A leucine in a loop of the target, a YueH family protein from Robertmurraya, sits at the center of the site considered here. The binder is a nanobody of 119 residues, numbered sequentially along the chain, as is the target. All structures and outcomes are computed, and none has been confirmed by experiment.

Target sequence: MIFQLPIHSSEKVTDVYMNKLTSNGFIIAIPDIHWSIFLPENGTKDSHYQHILQSLMFQLFEGNAESLAKDIITLLEGQFFRR

Starting nanobody: QVQLVESGGGLVQAGGSLRLSCAASGITSSRSSMGWYRQAPGKERELVAGIPRRGDETYYADSVKGRFTISRDNAKNTVYLQMNSLKPEDTAVYYCAARVRRGGLRYYWGQGTQVTVSS

The predicted pose of the binder on its target:
């Protein structure tokens, strides 16, 4: 599944790829920033958020890492966790 | 063409302070996301502090929050790491890095500077 999220400002968006894997987890990829992550299905909203945030910080992400991490979590919950 | 040159490392007693400098050439530091990483023997490299291309949103590892401060001097094309209240566990080689968009994403690394904190 492909979504679009802002990463530099409200004027620029990027493609976000997101799928559930057979290994009971989620793959999220953003090719424009050379970034991807695997999140275990049994993780919490907060644990997923912290993993995303720390991963973005580690690569010296050029935008607002907290905002992007929150947006990714919103997409993940909307697609796979209805609750 | 691109060079990052670290300086300011050395031996210091616990509780002391050091200021690391990273002089950039071949890129403009204010147009780059820049950061300090460290690697202790037998450990993976970790991000210590980062300053995004857009300036004011700095990042710190939990282990250094409140003790370390990253800053940028655009006039000198230089990034600094002020390290206060140093602990023996801060002992590592510290590397400056730059993340730059130049046709695509590219990373540049300095040679590293040794920081040794003795008790």
């Amino acid at each position: 599944m492909i979504f679009q999220l802002p990463i530099h400002s409200s004027e620029k968006v990027t493609d976000v790829y997101m799928n559930k894997l057979t290994s009971n987890g989620f793959i999220i990829a953003i090719p424009d920033i050379h970034w991807s992550i695997f999140l275990p299905e049994n993780g919490t909203k907060d644990s997923h958020y912290q993993h995303i945030l720390q991963s973005l910080m580690f690569q010296l992400f050029e935008g607002n890492a907290e905002s992007l991490a929150k947006d990714i979590i919103t997409l993940l919950e909307g697609q796979f966790f209805r609750r | 063409q691109v060079q990052l040159v670290e300086s300011g490392g050395g031996l210091v007693q616990a509780g002391g302070s050091l200021r690391l400098s990273c002089a950039a050439s071949g890129i403009t530091s204010s147009r780059s996301s820049m950061g300090w990483y460290r690697q202790a023997p037998g450990k993976e490299r970790e991000l210590v502090a980062g300053i995004p291309r857009r300036g004011d949103e700095t990042y710190y590892a939990d282990s250094v929050k409140g003790r370390f401060t990253i800053s940028r001097d655009n006039a000198k094309n230089t990034v600094y790491l002020q390290m206060n209240s140093l602990k023996p566990e801060d002992t590592a080689v510290y590397y400056c890095a730059a993340r730059v968009r130049r046709g695509g994403l590219r990373y540049y690394w300095g040679q590293g500077t040794q920081v040794t904190v003795s008790s």

That leucine is target L60, and the binder's S33, Y37, L47 and R99 all rest against it. On the target, M57, F58 and Q59 precede it in a helix, acidic E62 follows in the loop, and I33 and H34 lie to one side. Each design is built on, and compared with, the best so far, called the template.

## Design 1: position 99

The substitution is R to V at position 99, in CDR3. The arginine lies against target L60 and hydrogen-bonds to the backbone of target I33 and Q59. Against the template, predicted binding is much weaker. The variant has no reliable placement on the target, probably because valine is short and has no side-chain donor for those bonds.

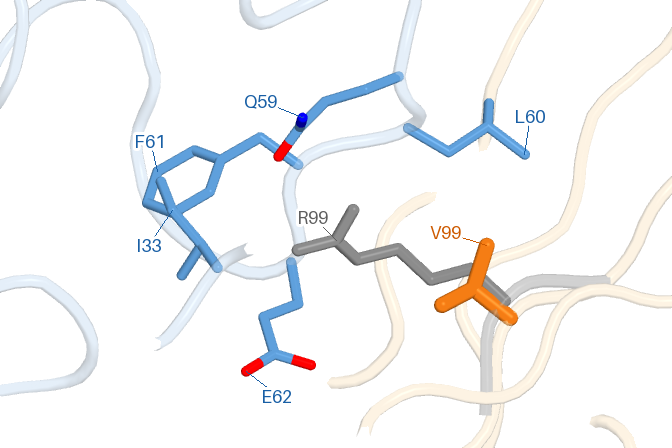
R to V at position 99, overlaid on the template's pose near target I33, Q59 and L60, with the old side chain gray, the new one orange and the target blue. The close-ups each come from a single predicted structure, whose polar contacts are dashed; the description keeps to bonds found in a majority of the models.

## Design 2: positions 35 and 59

This design combines G to S at position 35, in CDR1, with Y to R at position 59, in CDR2. The glycine grazes target L60, and the tyrosine leans on target M57. The variant is predicted to bind far less strongly, and no clear binding arrangement emerges. Serine may crowd L60, or charged arginine may be a poor partner for methionine.

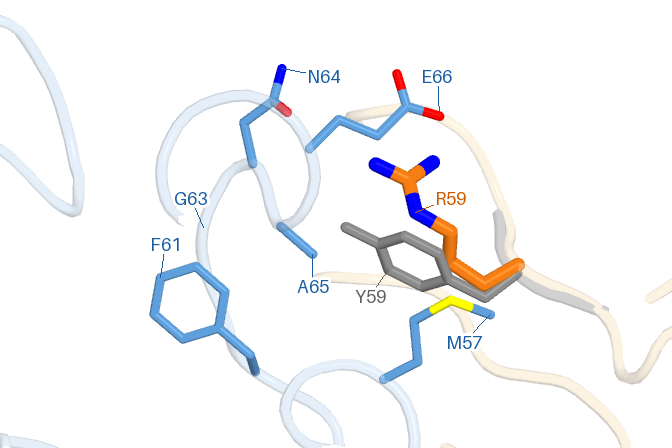
Y to R at position 59, overlaid on the template's pose near target M57 and F61.

## Design 3: positions 33, 59 and 107

The substitutions are S to N at position 33, Y to R at position 59 and Y to N at position 107. In CDR1, S33 touches target L60 and bonds to its backbone. Y59 meets target M57, and Y107 in CDR3 bonds to the backbone of target Q59. After these changes, the binder shows a large predicted loss in affinity, and its position is uncertain. R59 is a recurring suspect, but three contacts are disturbed at once.

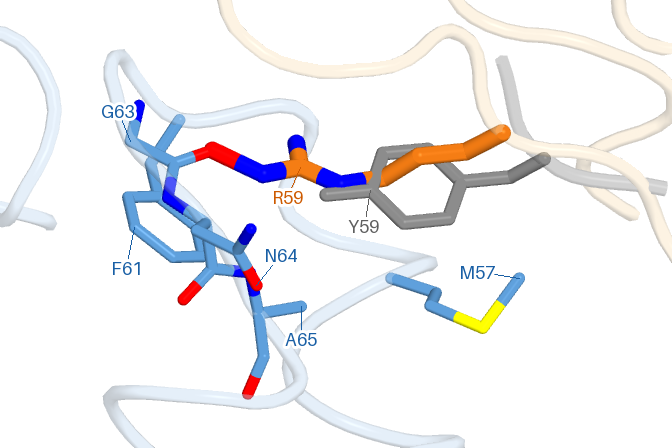
Y to R at position 59, with target M57, F61 and A65.

## Design 4: position 105

The substitution is L to Q at position 105, where CDR3 rests on target I33 and H34. We'd expect binding to be weaker than the template's. No dependable complex is obtained. Glutamine is similar in size but polar, which suggests that this patch prefers a hydrocarbon side chain.

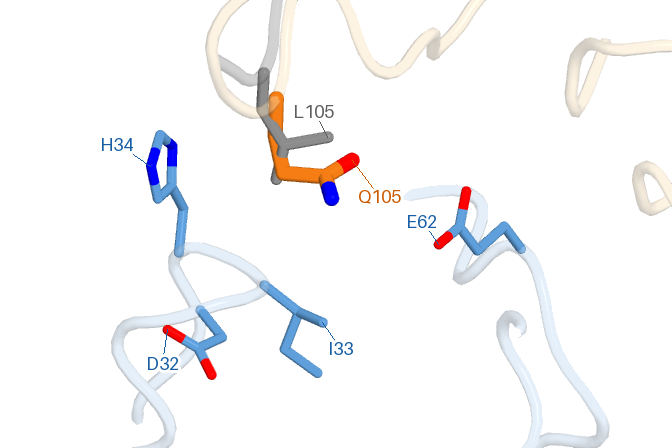
L to Q at position 105, with target I33 and H34.

## Design 5: positions 97 and 105

Here A to I at position 97 joins L to S at position 105, both in CDR3. The alanine brushes target L60, while the leucine covers target I33 and H34. The computed effect on binding is strongly unfavorable, leaving the binding mode unresolved. Serine probably gives up the nonpolar packing, and isoleucine may be too bulky beside L60.

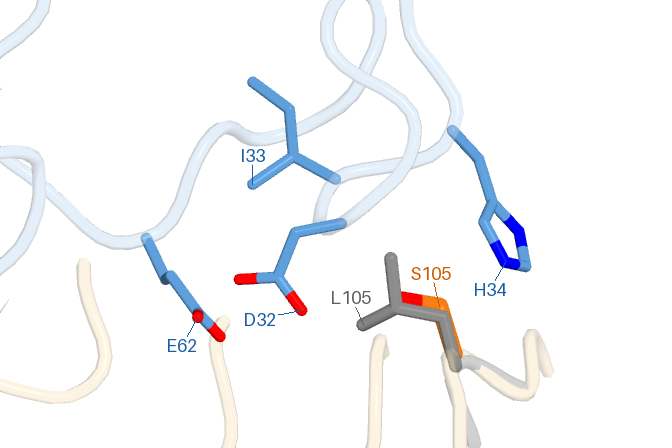
L to S at position 105, overlaid on the template's pose near target I33 and H34.

## Design 6: positions 97 and 99

This design pairs A to F at position 97 with R to H at position 99. Both original residues touch target L60, the alanine only lightly, and the arginine also bonds to the target backbone. Relative to the template, modelled binding is far weaker, with no convincing placement. Histidine probably falls short of the backbone, and phenylalanine may not fit in an alanine's space.

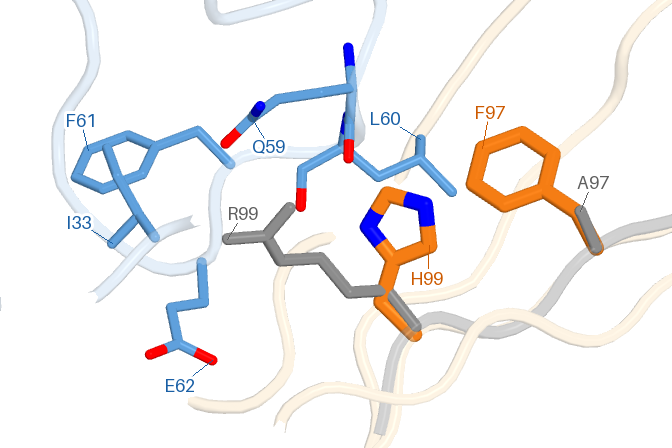
R to H at position 99 and A to F at position 97, overlaid on the template's pose near target Q59 and L60.

## Design 7: positions 29 and 105

The substitutions are S to V at position 29, a CDR1 site with no lasting target contact, and L to I at position 105, against target I33 and H34. The variant is predicted to bind more strongly and becomes the template.

I105 keeps both contacts, and binder R99 gains a salt bridge to target E62. Isoleucine preserves the nonpolar surface, and its different branching may adjust CDR3. V29 makes no steady contact, but an indirect contribution cannot be excluded.

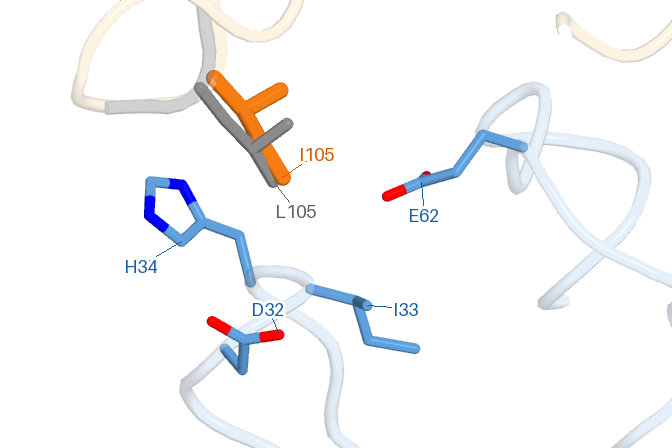
L to I at position 105, with target I33, H34 and E62.

## Design 8: positions 35, 54 and 59

This design makes G to L at position 35, R to E at position 54 and Y to H at position 59. G35 skims target L60, R54 in CDR2 touches target S9 and bonds to its backbone, and Y59 lies on target M57. The binder shows a steep drop in computed affinity and finds no definite position. Crowding at L60, the charge reversal or a smaller ring against M57 could each be responsible.

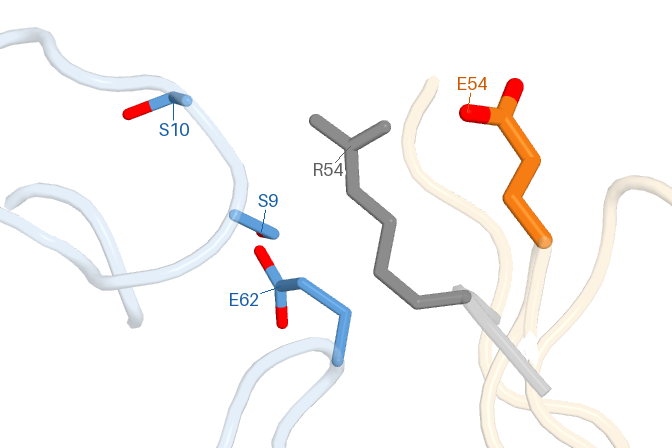
R to E at position 54, overlaid on the template's pose near target S9, S10 and E62.

## Design 9: position 33

The substitution is S to Y at position 33, where serine sits against target L60 and bonds to its backbone. We'd expect much weaker binding than the template's. The complex is poorly defined. Tyrosine keeps a hydroxyl but holds it at the end of a large ring, probably too much for a site so close to the target loop.

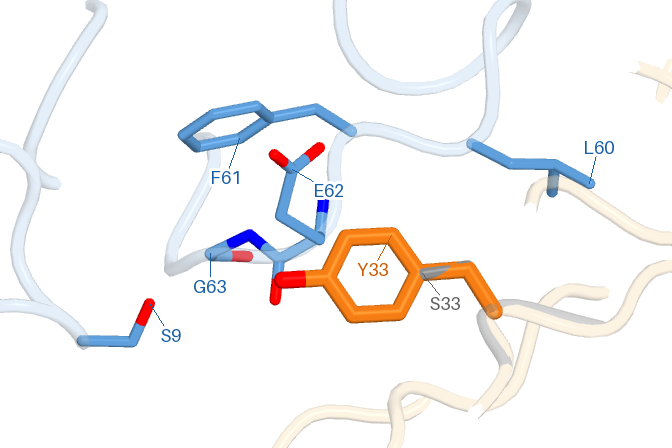
S to Y at position 33, overlaid on the template's pose near target L60, F61 and E62.

## Design 10: positions 33, 99 and 107

The substitutions are S to Y at position 33, R to A at position 99 and Y to Q at position 107. All three original residues bond to the target backbone, at L60, I33 or Q59, and R99 also pairs with target E62. The predicted effect on binding is very unfavorable, and no trustworthy arrangement appears. Y33 alone produces such a loss, so this says little about the other two.

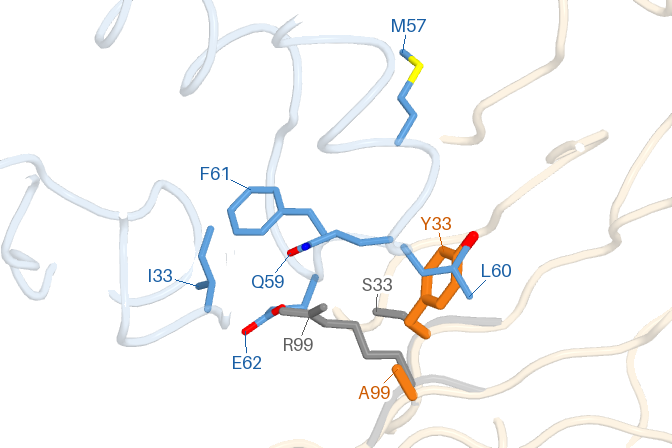
R to A at position 99 and S to Y at position 33, overlaid on the template's pose near target Q59, L60 and E62.

## Design 11: positions 35, 59 and 99

Here the changes are G to A at position 35, Y to I at position 59 and R to K at position 99. G35 just reaches target L60, Y59 touches target M57, and R99 spans target I33 and Q59 through E62. Compared with the template, predicted binding is far weaker, and the placement is unreliable. Even a methyl group may crowd position 35, although the other substitutions could also be the cause.

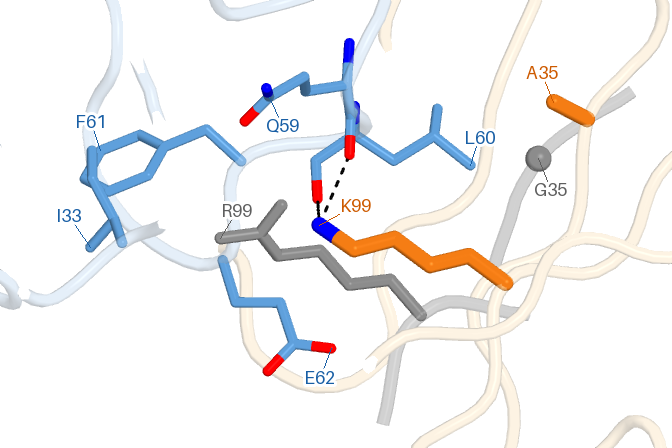
R to K at position 99 and G to A at position 35, with target Q59, L60 and E62.

## Design 12: positions 59 and 99

This design pairs Y to L at position 59, against target M57, with R to K at position 99, which bonds to target I33, Q59 and E62. The variant is predicted to bind about as strongly as the template, which is retained.

L59 still meets M57. K99 rests on target L60 and bonds to the backbone of Q59 and L60, but gives up I33 and the salt bridge. Binder R53 now pairs with E62, binder S33 moves its hydrogen bond from L60 to E62, and binder Y37 leaves L60. Gains and losses seem to balance. Since lysine is tolerated here, design 11's loss more likely involves A35 or I59.

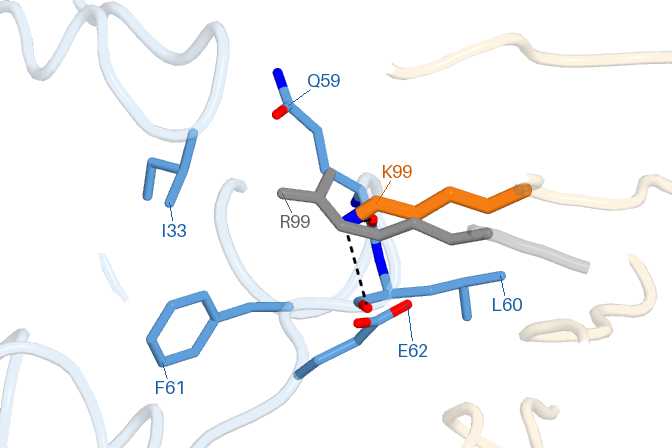
R to K at position 99, with target Q59, L60 and E62.

## Design 13: positions 33 and 99

The substitutions are S to V at position 33, which bonds to the backbone of target L60, and R to S at position 99, which reaches target I33, Q59 and E62. The binder shows a large loss in modelled affinity, with no settled orientation. Valine lacks the hydroxyl, and serine lacks arginine's length and charge, so both may break polar contacts.

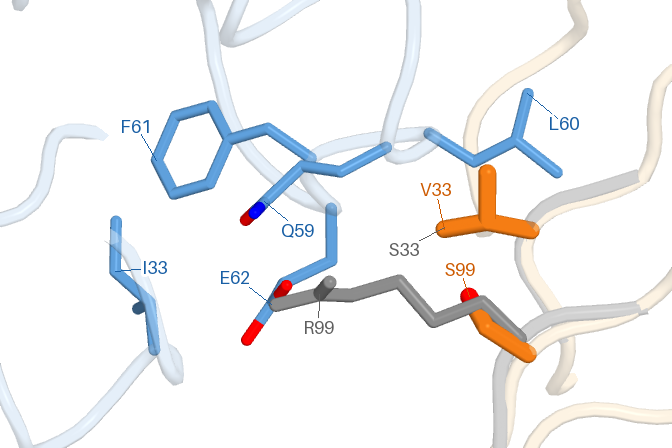
R to S at position 99 and S to V at position 33, overlaid on the template's pose near target L60 and E62.

## Design 14: positions 97 and 99

A to S at position 97, at the edge of target L60, accompanies R to S at position 99, which lies across L60 and F61. We'd expect binding far below the template's. The binder cannot be placed with confidence. Removing the long basic side chain is the likelier cause, though S97 is not tested alone.

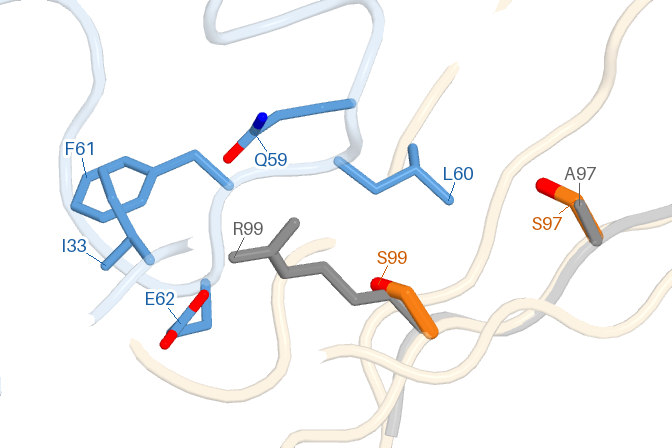
R to S at position 99 and A to S at position 97, overlaid on the template's pose near target Q59, L60 and E62.

## Design 15: positions 50, 54 and 99

The substitutions are G to N at position 50, R to Y at position 54 and R to W at position 99. G50 in CDR2 grazes target L60, R54 contacts target S9, and R99 ties the target backbone to E62. The computed effect on binding is strongly unfavorable, and the geometry stays uncertain. Two positive charges disappear while bulk is added around L60, and either could matter.

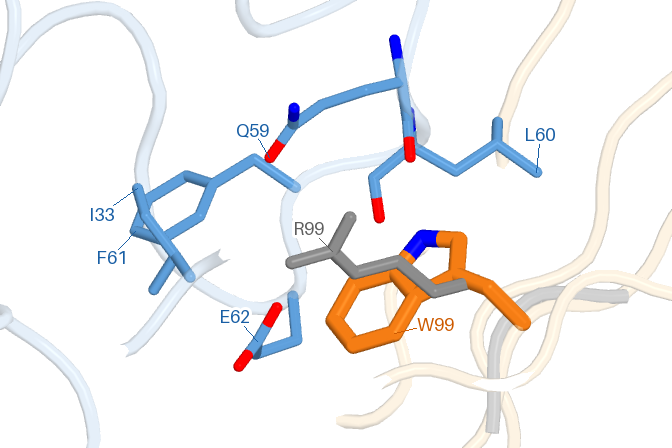
R to W at position 99, overlaid on the template's pose near target Q59, L60 and E62.

## Design 16: position 52

The substitution is P to L at position 52, where CDR2 makes only glancing contact with target F61, E62 and G63. Against the template, predicted binding is stronger, and this design takes its place.

L52 packs against target L60, as binder Y59 now does, while Y37 loses that contact. S33 shifts its hydrogen bond to target E62, R53 forms a salt bridge there, and binder E57 no longer sits close to the like-charged target E66. Design 12 shows much of this rearrangement without a gain, so the new nonpolar packing on L60 is the likelier explanation.

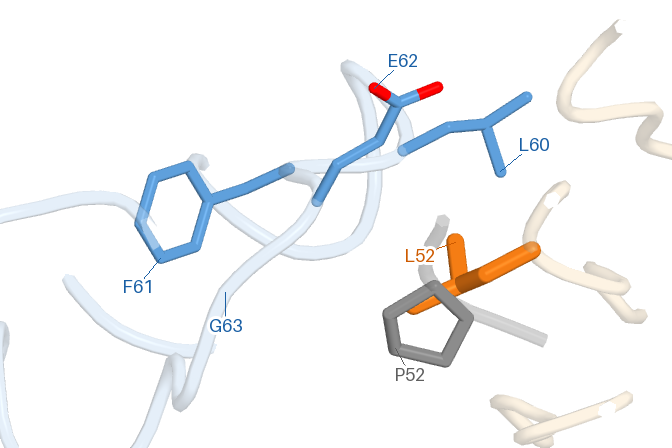
P to L at position 52, with target L60, F61, E62 and G63.

## Design 17: positions 31 and 57

This design combines R to K at position 31, a CDR1 site without steady contact, and E to K at position 57, where CDR2 brushes target G63. The variant is predicted to bind about as strongly, so the template stays. K31 remains free, while K57 forms a salt bridge with target E66. Such peripheral pairs often add little, perhaps because water competes for both charges.

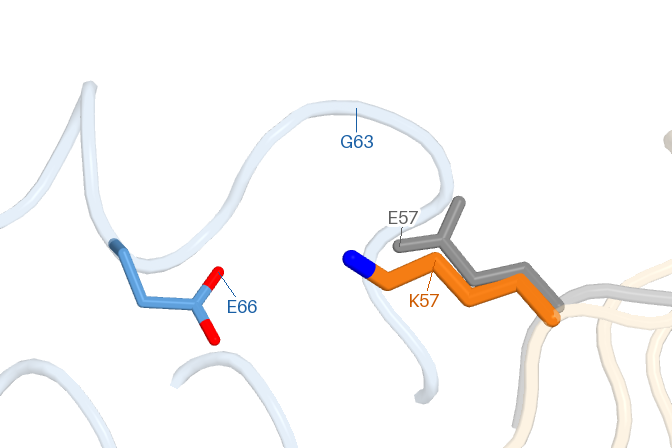
E to K at position 57, with target G63 and E66.

## Design 18: positions 32, 57 and 99

The substitutions are S to N at position 32, E to S at position 57 and R to K at position 99. S32 in CDR1 has no regular target contact, and E57 skims target G63. R99 bonds to the backbone of target Q59, touches L60 and pairs with E62. The binder shows a predicted gain in affinity and becomes the template.

Neither N32 nor S57 holds a contact. K99 trades the salt bridge for a second backbone bond, to L60. Binder L52 extends onto target F61 and E62, and Y59 onto F61, while I105 loses target I33. The slimmer lysine may let the loop settle closer, but no substitution can be credited alone.

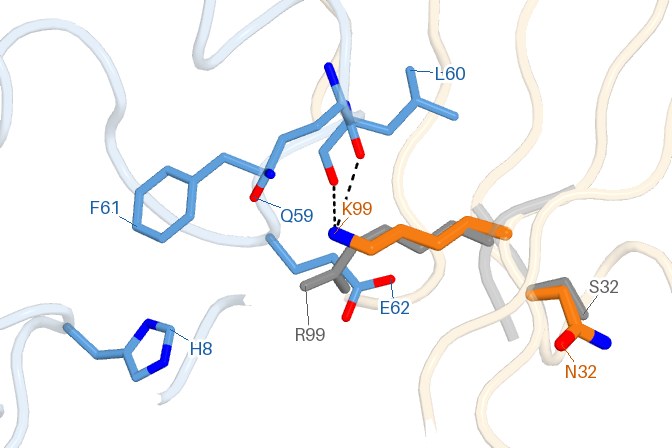
R to K at position 99 and S to N at position 32, with target Q59, L60 and E62.

## Design 19: positions 52, 99 and 105

The changes are L to G at position 52, K to R at position 99 and I to L at position 105. L52 covers target L60 through E62, K99 bonds to the backbone of Q59 and L60, and I105 touches target H34. We'd expect much weaker binding than the template's, and no credible complex results. R99 and L105 both occur in the starting interface, so the main suspect is glycine, which removes packing and may loosen CDR2.

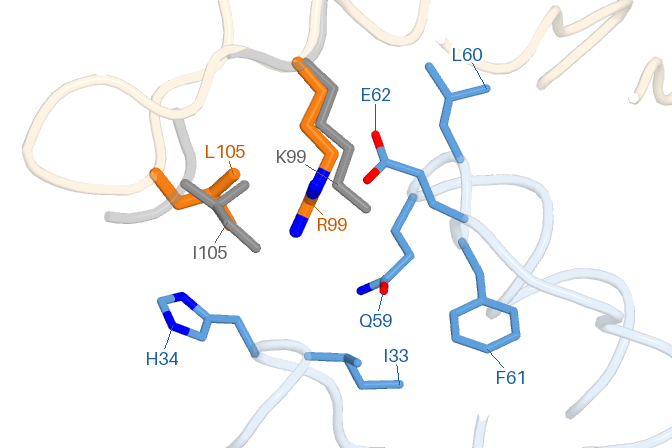
K to R at position 99 and I to L at position 105, overlaid on the template's pose near target H34, L60 and E62.

## What the target asks of a binder

The best overall is design 18, predicted to bind far more strongly than the start, with a moderately confident interface. It carries V29, N32, L52, S57, K99 and I105.

Final nanobody: QVQLVESGGGLVQAGGSLRLSCAASGITVSRNSMGWYRQAPGKERELVAGILRRGDSTYYADSVKGRFTISRDNAKNTVYLQMNSLKPEDTAVYYCAAKVRRGGIRYYWGQGTQVTVSS

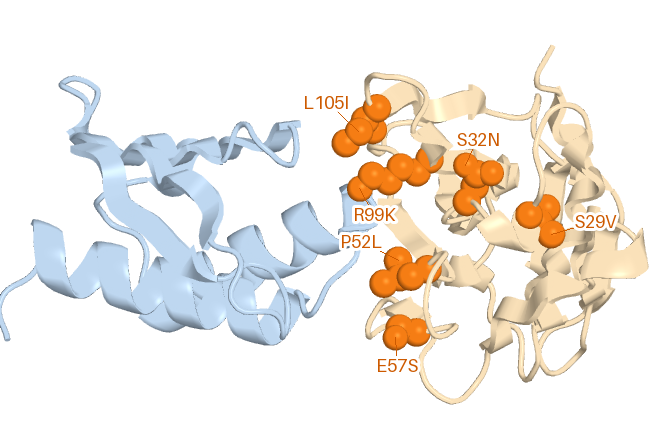
The final complex, with the target pale blue, the binder pale orange and side chains that differ from the start as orange spheres.

The predictions favor nonpolar cover for the target's stretch from M57 to F61. Binder L52 and Y59 share L60 and F61, while framework Y37 and L47, never varied, hold F58. Leucine at position 59 appears tolerable, but tyrosine also bonds to the backbone of target F61 and G63. Position 105 favors isoleucine or leucine against target H34.

They also favor hydrogen-bond donors for the target's exposed backbone: a long, basic lysine or arginine at position 99, with Y107 bonding to Q59. Target E62 is met by binder R53, R101 and a small serine at position 33.

The changes to avoid, by these predictions, are short or aromatic residues at position 99, bulk at 33 and polar residues at 105. Replacing G35, G50 or A97 beside target L60 also looks risky, though each is tested only alongside other substitutions. An extra salt bridge at the rim brings no evident benefit.